# Fitting a minibinder to a Methylocystis copper-binding protein

An exposed protein surface built largely from strands poses a mixed chemical problem: its nonpolar side chains invite burial, while its charges and backbone groups need partners if water is displaced. Here the target was a copper-binding protein from Methylocystis, and the site combined methionines with lysine and arginine. Nothing was assayed; all structures and effects on binding were predicted by a model.

Target sequence: MKTYRRRQMTASIALAVGLAAGAVARDKERPVGEAEGVIRGVDAQEHKLMITHGPISGGIDMPAMTMAFQVAPSVDLSSLEKGQSVKFTVTRDDKGRYVVTAISRQK

Starting binder, 81 residues: QPYYDPSEENLFIPDLSKEEFRRLMVEDNREFSEYIAKKDPSFRRRFEELKRRAEGLSTREAQREYMRFFMGYFERYFGPQ

Computed backbone of the complex, before any changes:
Amino acid sequence: MKTYRRRQMTASIALAVGLAAGAVARDKERPVGEAEGVIRGVDAQEHKLMITHGPISGGIDMPAMTMAFQVAPSVDLSSLEKGQSVKFTVTRDDKGRYVVTAISRQK
Amino acid sequence: QPYYDPSEENLFIPDLSKEEFRRLMVEDNREFSEYIAKKDPSFRRRFEELKRRAEGLSTREAQREYMRFFMGYFERYFGPQ
Repeated sequence: MKTYRRRQMTASIALAVGLAAGAVARDKERPVGEAEGVIRGVDAQEHKLMITHGPISGGIDMPAMTMAFQVAPSVDLSSLEKGQSVKFTVTRDDKGRYVVTAISRQK
Repeated sequence: QPYYDPSEENLFIPDLSKEEFRRLMVEDNREFSEYIAKKDPSFRRRFEELKRRAEGLSTREAQREYMRFFMGYFERYFGPQ
């Protein structure tokens, strides 16, 4: 079913997103998690993704699950579709909620 | 504060059939279910009750009940502390 591997996305622009606008001090202290998964839904209006993902690892430790994630405003959702395999980076925002800060298609 | 926040009534629910969503939550969420079951002895009974109740619900209502159920556990174990 799931054989997701963890690794930081080589699309390192996602990490720069974590440093965007007024975030210079905020993001250097935050744990960053990485995971792989399959897109189950995209909500462009609310800027959310539902992902069936493997374990999140790195700075965040979370088991494999299917959950909806808020997505950072700078991440472009227009190229993502249900069924696509992705690799993504997640961090916690100031309220402790999990936010996808980088995502790229895998195939 | 409760482990599930009712203000999340606008939870994202993907455009999937009732059967597809049930499979997603039951089969493709098994690892999270086992994680919960190790921590909460009542989980398996509550999940069986949920699955049974959801069969009598509309597609949208069933999906919302599954999401609320798992979001509640997610907030408990991974929410803000």

At the start, binder loop residue F12 lay across target G41–D43, K48–M50 and A68. The binder's first helix ran past target R40 and P63–T66, and its third helix brought F74 and F78 against target M62, M65 and Y98. Every edit below was made in the binder, on the running best.

## Step 1

The F12T, L24N, D28G variant was predicted to gain affinity and became the running best. The small T12 only grazed target D43 and K48, but the pose shifted and binder I13 and L11 reached ground that F12 had covered. In the first helix, N24 touched target R40 and M50, where leucine had touched R40 and T66. G28 gave up the salt bridge to target R40 but made a backbone-to-backbone hydrogen bond with T66. Smaller side chains may have let the binder reseat, though no edit could be credited alone.

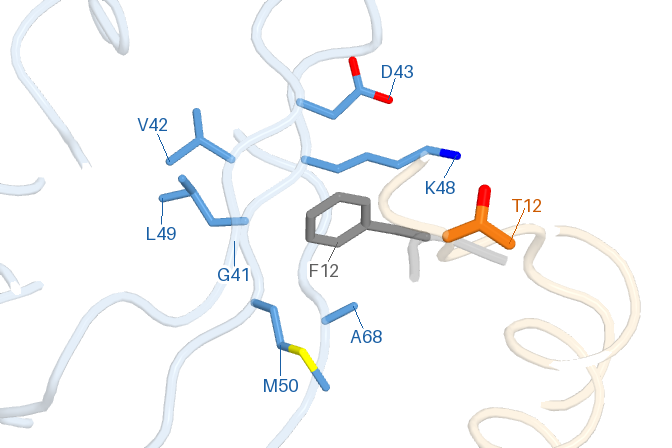
F12T beside target G41–D43, K48–M50 and A68, with the old side chain gray, the new one orange and target residues blue. In every panel, a dashed line is a polar contact in that particular model; the description keeps to bonds found in a majority of the models.

## Step 2

The predicted effect of M25D and F78I on binding was strongly detrimental, and both were dropped. Binder M25 had rested on target M50 and T66, and F78 on target P63. No reliable pose emerged, so there were no new contacts to read. A carboxylate beside methionine and the loss of a ring against proline were both plausible costs.

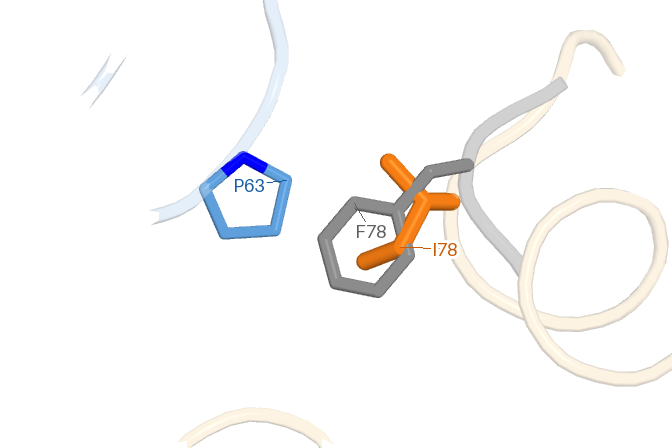
F78I near target P63, with the variant laid onto the earlier pose.

## Step 3

Introduced into the binder, L11F and N29Q gave a badly compromised predicted affinity and were discarded. F11 extended leucine's contact with target A68 to D43 and K48–M50, while Q29 kept asparagine's hydrogen bond to the target T66 backbone. The pose shifted, and binder N24 left target M50. The larger side chains may have displaced the binder despite the wider loop contact.

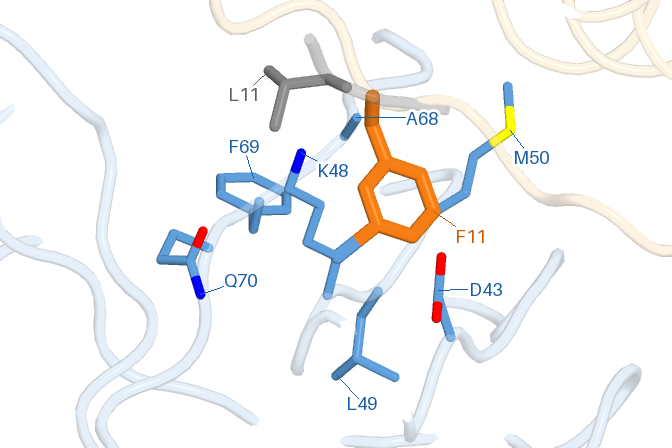
L11F among target D43, K48–M50 and A68–Q70.

## Step 4

P2Y and N29S rendered the modelled binder far less potent than the running best, which stood. Binder P2 had no stable target contact, whereas N29 lay against target M65 and T66 and bonded to the T66 backbone. Serine may have been too short for that bond, but the complex was too uncertain to tell.

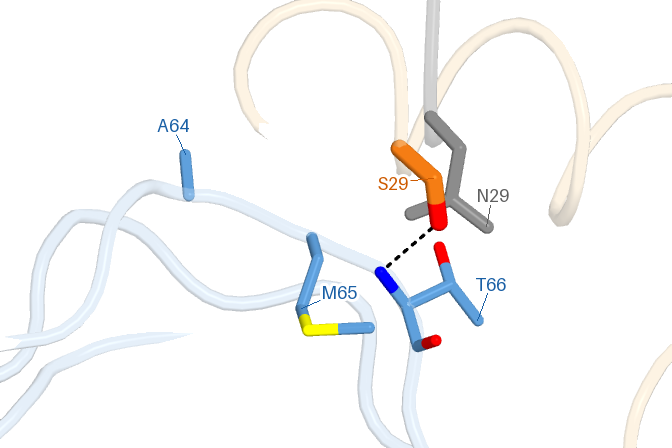
N29S beside target A64, M65 and T66.

## Step 5

With E9D, T12V, R23E and S42D, expected affinity fell sharply, and none was kept. In the binder loop, position 9 traded glancing contacts with target Q70 and R97 for one with K48, and V12 only brushed D43. Binder positions 23 and 42 stayed off the interface. The pose moved and the salt bridge from binder E20 to target K82 disappeared, possibly contributing to the loss.

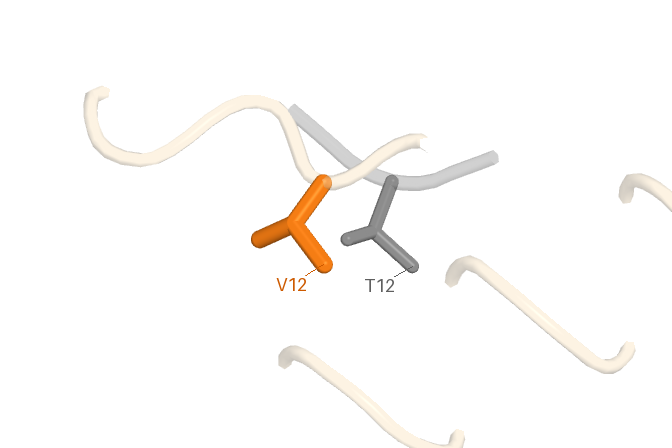
T12V with the old binder laid onto the new pose and no target residue close enough to draw.

## Step 6

The I13V, D15F, E20Y, N29L variant was predicted to lose much of its affinity and was set aside. Binder I13 had covered target G41 and K48–M50, and D15 had skimmed V42. Tyrosine could not reproduce the E20 salt bridge to target K82, nor leucine the side-chain hydrogen bonding of N29. Without a credible pose, these costs could not be separated.

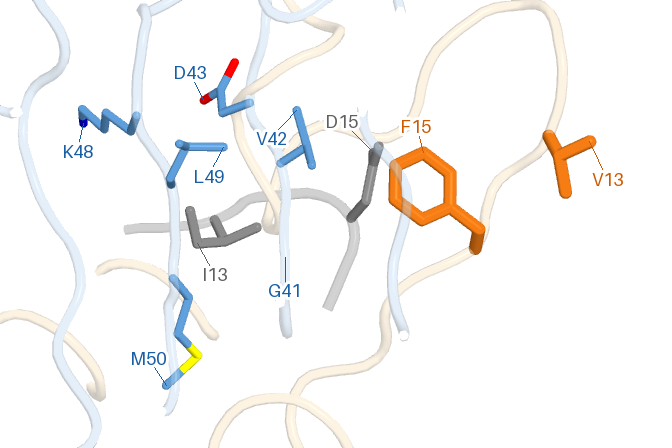
I13V and D15F near target G41–D43 and K48–M50, with the variant laid onto the earlier pose.

## Step 7

The computed effect of P6M and M67Q was favorable, and both entered the running best. Binder position 6 had no steady target contact before or after. In the third helix, binder M67 had lain against target M67 and A68; glutamine kept the A68 contact and added a hydrogen bond to its backbone. Satisfying that backbone group was the likelier source of the gain, although it was not isolated.

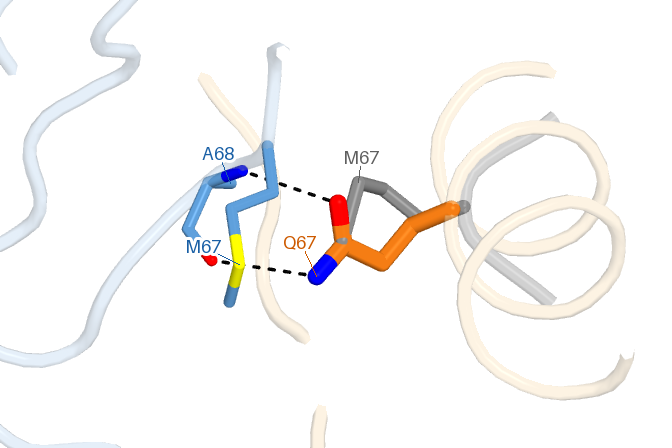
Binder M67Q beside target M67 and A68.

## Step 8

Together, T12K, M25L, G28I and Q67V gave a severely compromised predicted affinity and were not retained. Binder T12 had been near target D43 and K48, M25 on M50 and T66, and G28 just touching T52, M65 and T66. The variant could not be placed with confidence. Isoleucine may have crowded the space that glycine left, and valine could not make the Q67 hydrogen bond to target A68.

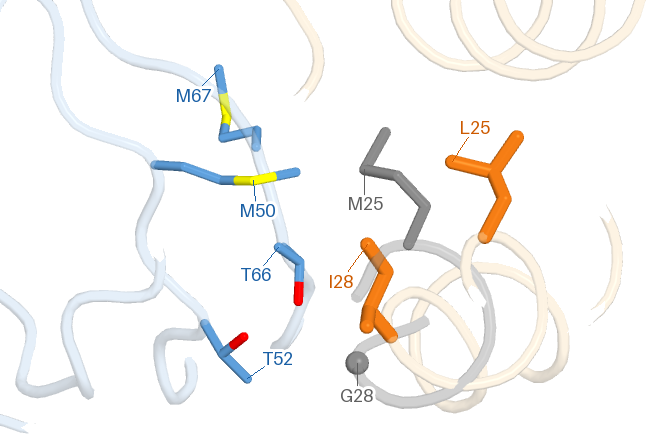
G28I and M25L near target M50, T52, T66 and M67.

## Step 9

Q1E and P80G left the modelled binder about as potent as the running best, which was unchanged. Neither end position held a steady target contact with either side chain, consistent with their tolerance of change.

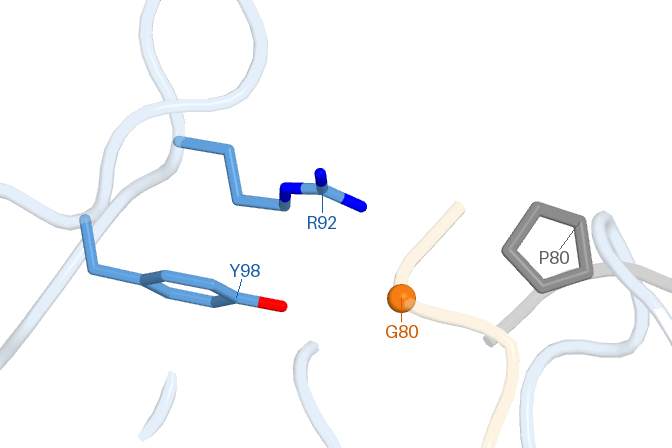
P80G near target R92 and Y98, with the old binder laid onto the new pose.

## Step 10

With P2I, Y3Q and Q67I, predicted affinity dropped steeply, and the edits were abandoned. Binder P2 had grazed target R92, while Y3 had packed against it and formed a backbone hydrogen bond. In the shifted pose, I2 met target K95 and Q3 only brushed it. I67 lost the hydrogen bond to target A68, which a hydrocarbon side chain cannot make, and binder M25 left target T66.

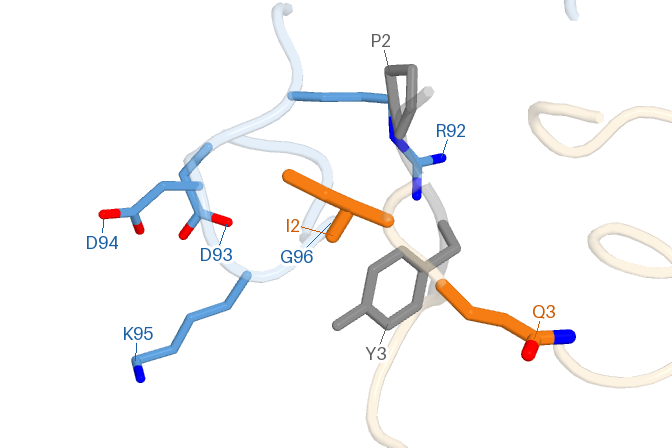
P2I and Y3Q near target R92–G96, with the old binder laid onto the new pose.

## Step 11

The Y3Q, D5N, P14R variant was predicted to keep roughly the same affinity and was not adopted. Binder positions 3 and 5 lost their contacts with target R92 and K95, while R14 lay on target D43 as proline had. These N-terminal contacts seemed dispensable, pointing to P2I or Q67I as the larger problem in step 10.

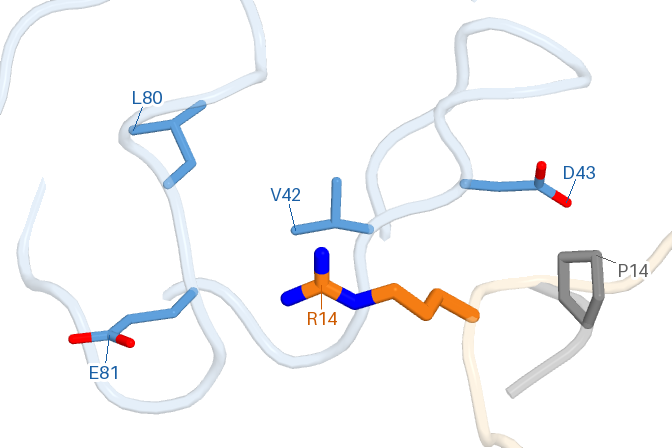
P14R near target V42, D43, L80 and E81, with the old binder laid onto the new pose.

## Step 12

The modelled effect of N29Y and F32W was highly detrimental, so the running best stood. Binder N29 had bonded to the target T66 backbone, and both N29 and F32 had lain against target M65. Two bulkier side chains may not have fitted there, though no trustworthy pose was available to show it.

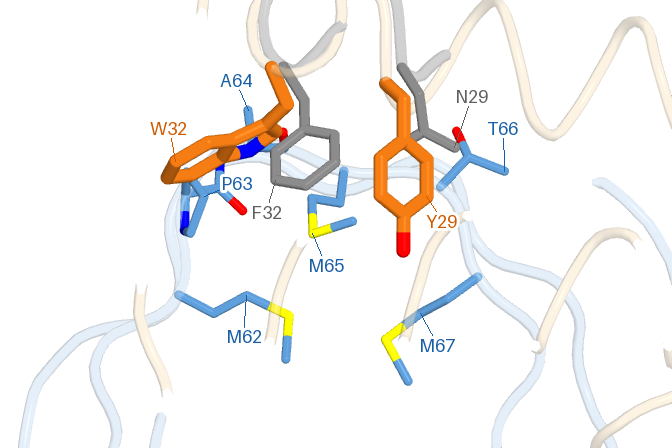
N29Y and F32W along target M62–M67, with the variant laid onto the earlier pose.

## Step 13

Introduced together, Y3D, N10D, F21W and R44L gave an improved predicted affinity and were carried forward. In the first helix, W21 kept phenylalanine's contact with target M50 and also reached A68. D10 retained the backbone hydrogen bond to target K48, now with a complementary charge nearby. D3 let go of target R92, and binder position 44 remained off the interface.

The binder loop also gained contacts: T12 formed a backbone hydrogen bond to target K48, I13 reached D43 and L16 reached G41, although M25 left T66. The larger ring and the closer loop could each have helped.

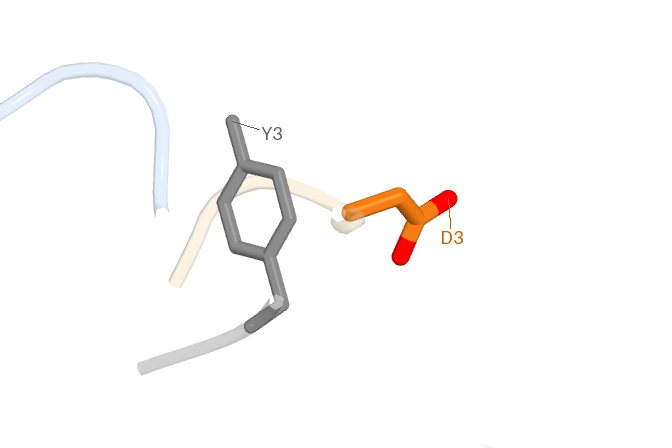
Y3D with the old binder laid onto the new pose and no target residue close enough to draw.

## Step 14

Q1E, E20V, F70S and P80N made the modelled binder much less potent, and were dropped. No dependable pose was found. Binder Q1 had been free of the target, while F70 and P80 had only skimmed target M65 and R92. Valine removed the charge that paired with target K82, and serine at 70 may have weakened the binder's own helix packing.

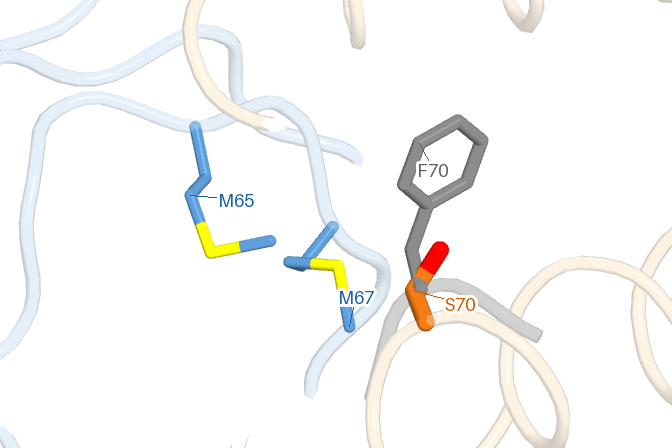
F70S near target M65 and M67, with the variant laid onto the earlier pose.

## Step 15

With T12V and N24L, expected affinity decreased greatly, and neither was kept. V12 lost the backbone hydrogen bond to target K48, and L24 kept target R40 but lost M50. Binder G28 gained a backbone-to-backbone bond with target T66, but L11, I13 and L16 lost contacts with target A68, D43 and G41, respectively. These more hydrophobic residues appeared to unseat the loop.

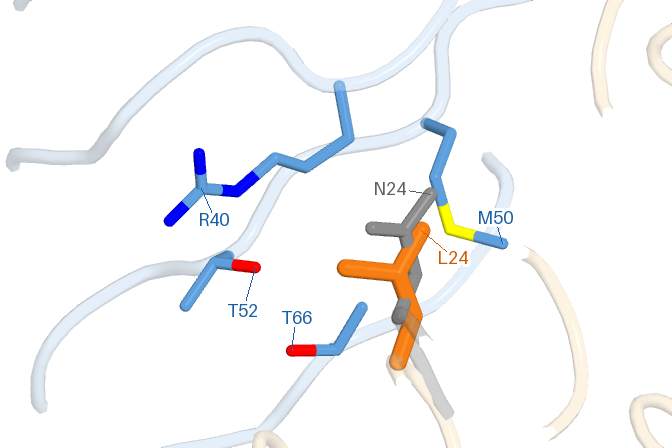
N24L among target R40, M50, T52 and T66.

## Step 16

The P2A, T12A variant kept about the same predicted affinity, leaving the running best in place. Binder position 2 stayed clear of the target, and A12 preserved the backbone hydrogen bond to target K48. The threonine hydroxyl therefore seemed unnecessary, so its removal was unlikely to explain step 15.

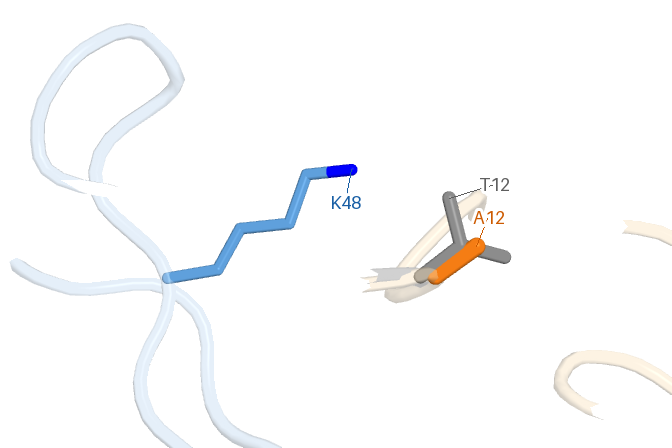
T12A beside target K48.

## Step 17

The predicted effect of P14S, Q67E and F78L was strongly detrimental, and all were discarded. S14 replaced proline's packing on target D43 with hydrogen bonds, E67 still bonded to the target A68 backbone, and L78 still touched P63. Binder L11, however, lost target A68, F69 and Q70. The edited residues' contacts did not explain the loss; a looser loop or a partly buried carboxylate might have contributed.

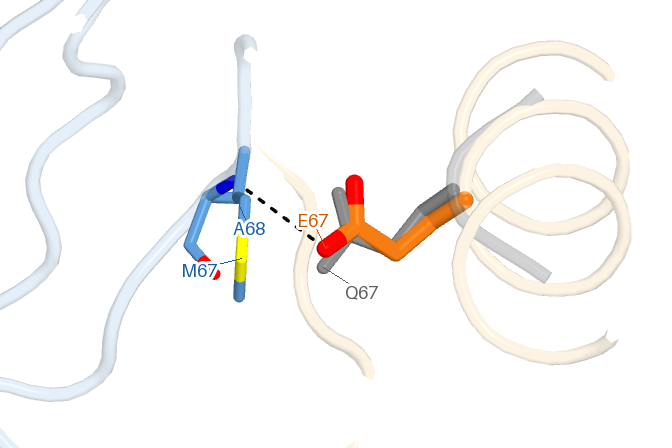
Binder Q67E beside target M67 and A68.

## Step 18

In combination, L11G, I13F, N24L and Y35E gave a compromised predicted affinity and were not carried forward. G11 gave up target A68–Q70, while F13 added V42 and A68 to isoleucine's contacts. L24 again lost target M50, and binder position 35 stayed off the interface. Binder M25 regained target T66, but the D10 bond to K48, the L16 contact with G41 and the E20 salt bridge to K82 vanished. The broader ring apparently did not compensate.

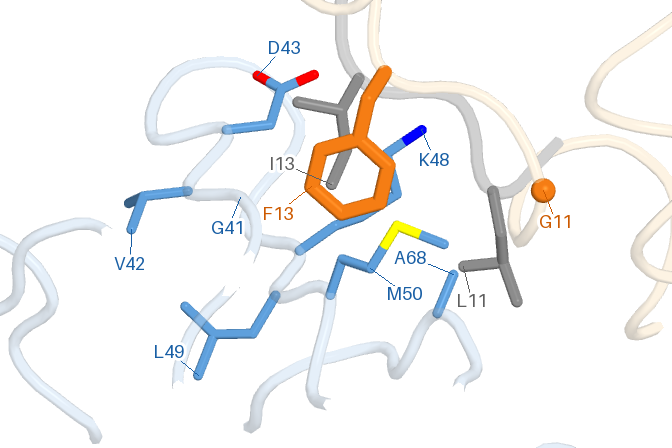
I13F and L11G among target G41–D43, K48–M50 and A68.

## Step 19

T12S, N29Q and F78R left the modelled binder far less potent than the running best, which stood. S12 kept its backbone bond to target K48, and Q29 still bonded to the T66 backbone while its packing moved to M65. R78 gave up target P63 and approached the like charge of R92, which lost its salt bridge to binder E75. Binder N24 and M25 gained contacts with target T66 as G28 lost its bond there. Repulsion was a plausible cause, but N29Q had also accompanied the loss in step 3.

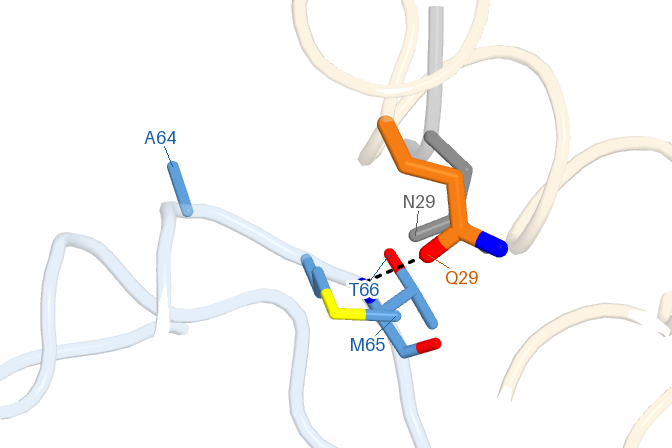
N29Q beside target A64, M65 and T66.

## The final design

The overall best came from step 13 and carried the edits of steps 1, 7 and 13. It was predicted to bind far better than the start, with a confidently modelled interface.

Final binder: QPDYDMSEEDLTIPDLSKEEWRRNMVEGNREFSEYIAKKDPSFLRRFEELKRRAEGLSTREAQREYQRFFMGYFERYFGPQ

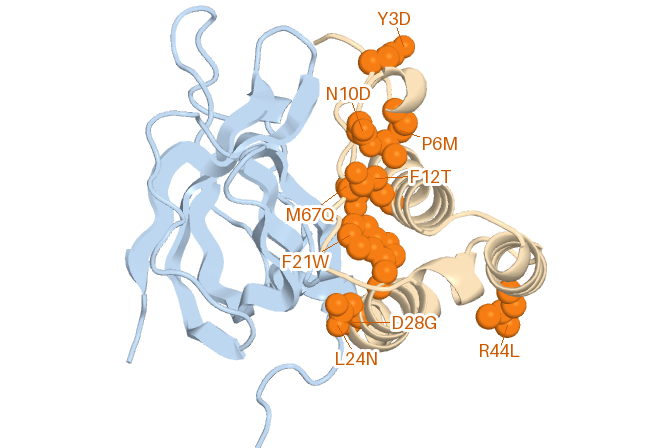
The final complex, with the target pale blue, the binder pale orange and side chains that differ from the start as orange spheres.

## What this target wants

The predictions favored a binder loop with aliphatic L11 on target A68–Q70 and I13 on target G41, D43 and K48–M50. Binder positions 10 and 12 held target K48 through backbone hydrogen bonds, with threonine or alanine serving at 12. Binder W21, N24 and M25 covered target M50, while F32, M71, F74 and F78 formed a nonpolar face against target M62, P63, M65, M67 and Y98.

The favored polar arrangement was a compact G28 and an N29 amide at target T66, a neutral Q67 amide at the target A68 backbone, and acidic E20 and E75 opposite target K82 and R92. The binder's first few residues appeared to contribute little.

The predictions argued against replacing binder N29, Q67, F78 or E20, against valine at 12 or leucine at 24, and against positive charge near target R92. Since every edit came with others, these preferences remain inferences. Across the steps, a wider contact at one residue did not appear to make up for disturbing its neighbors.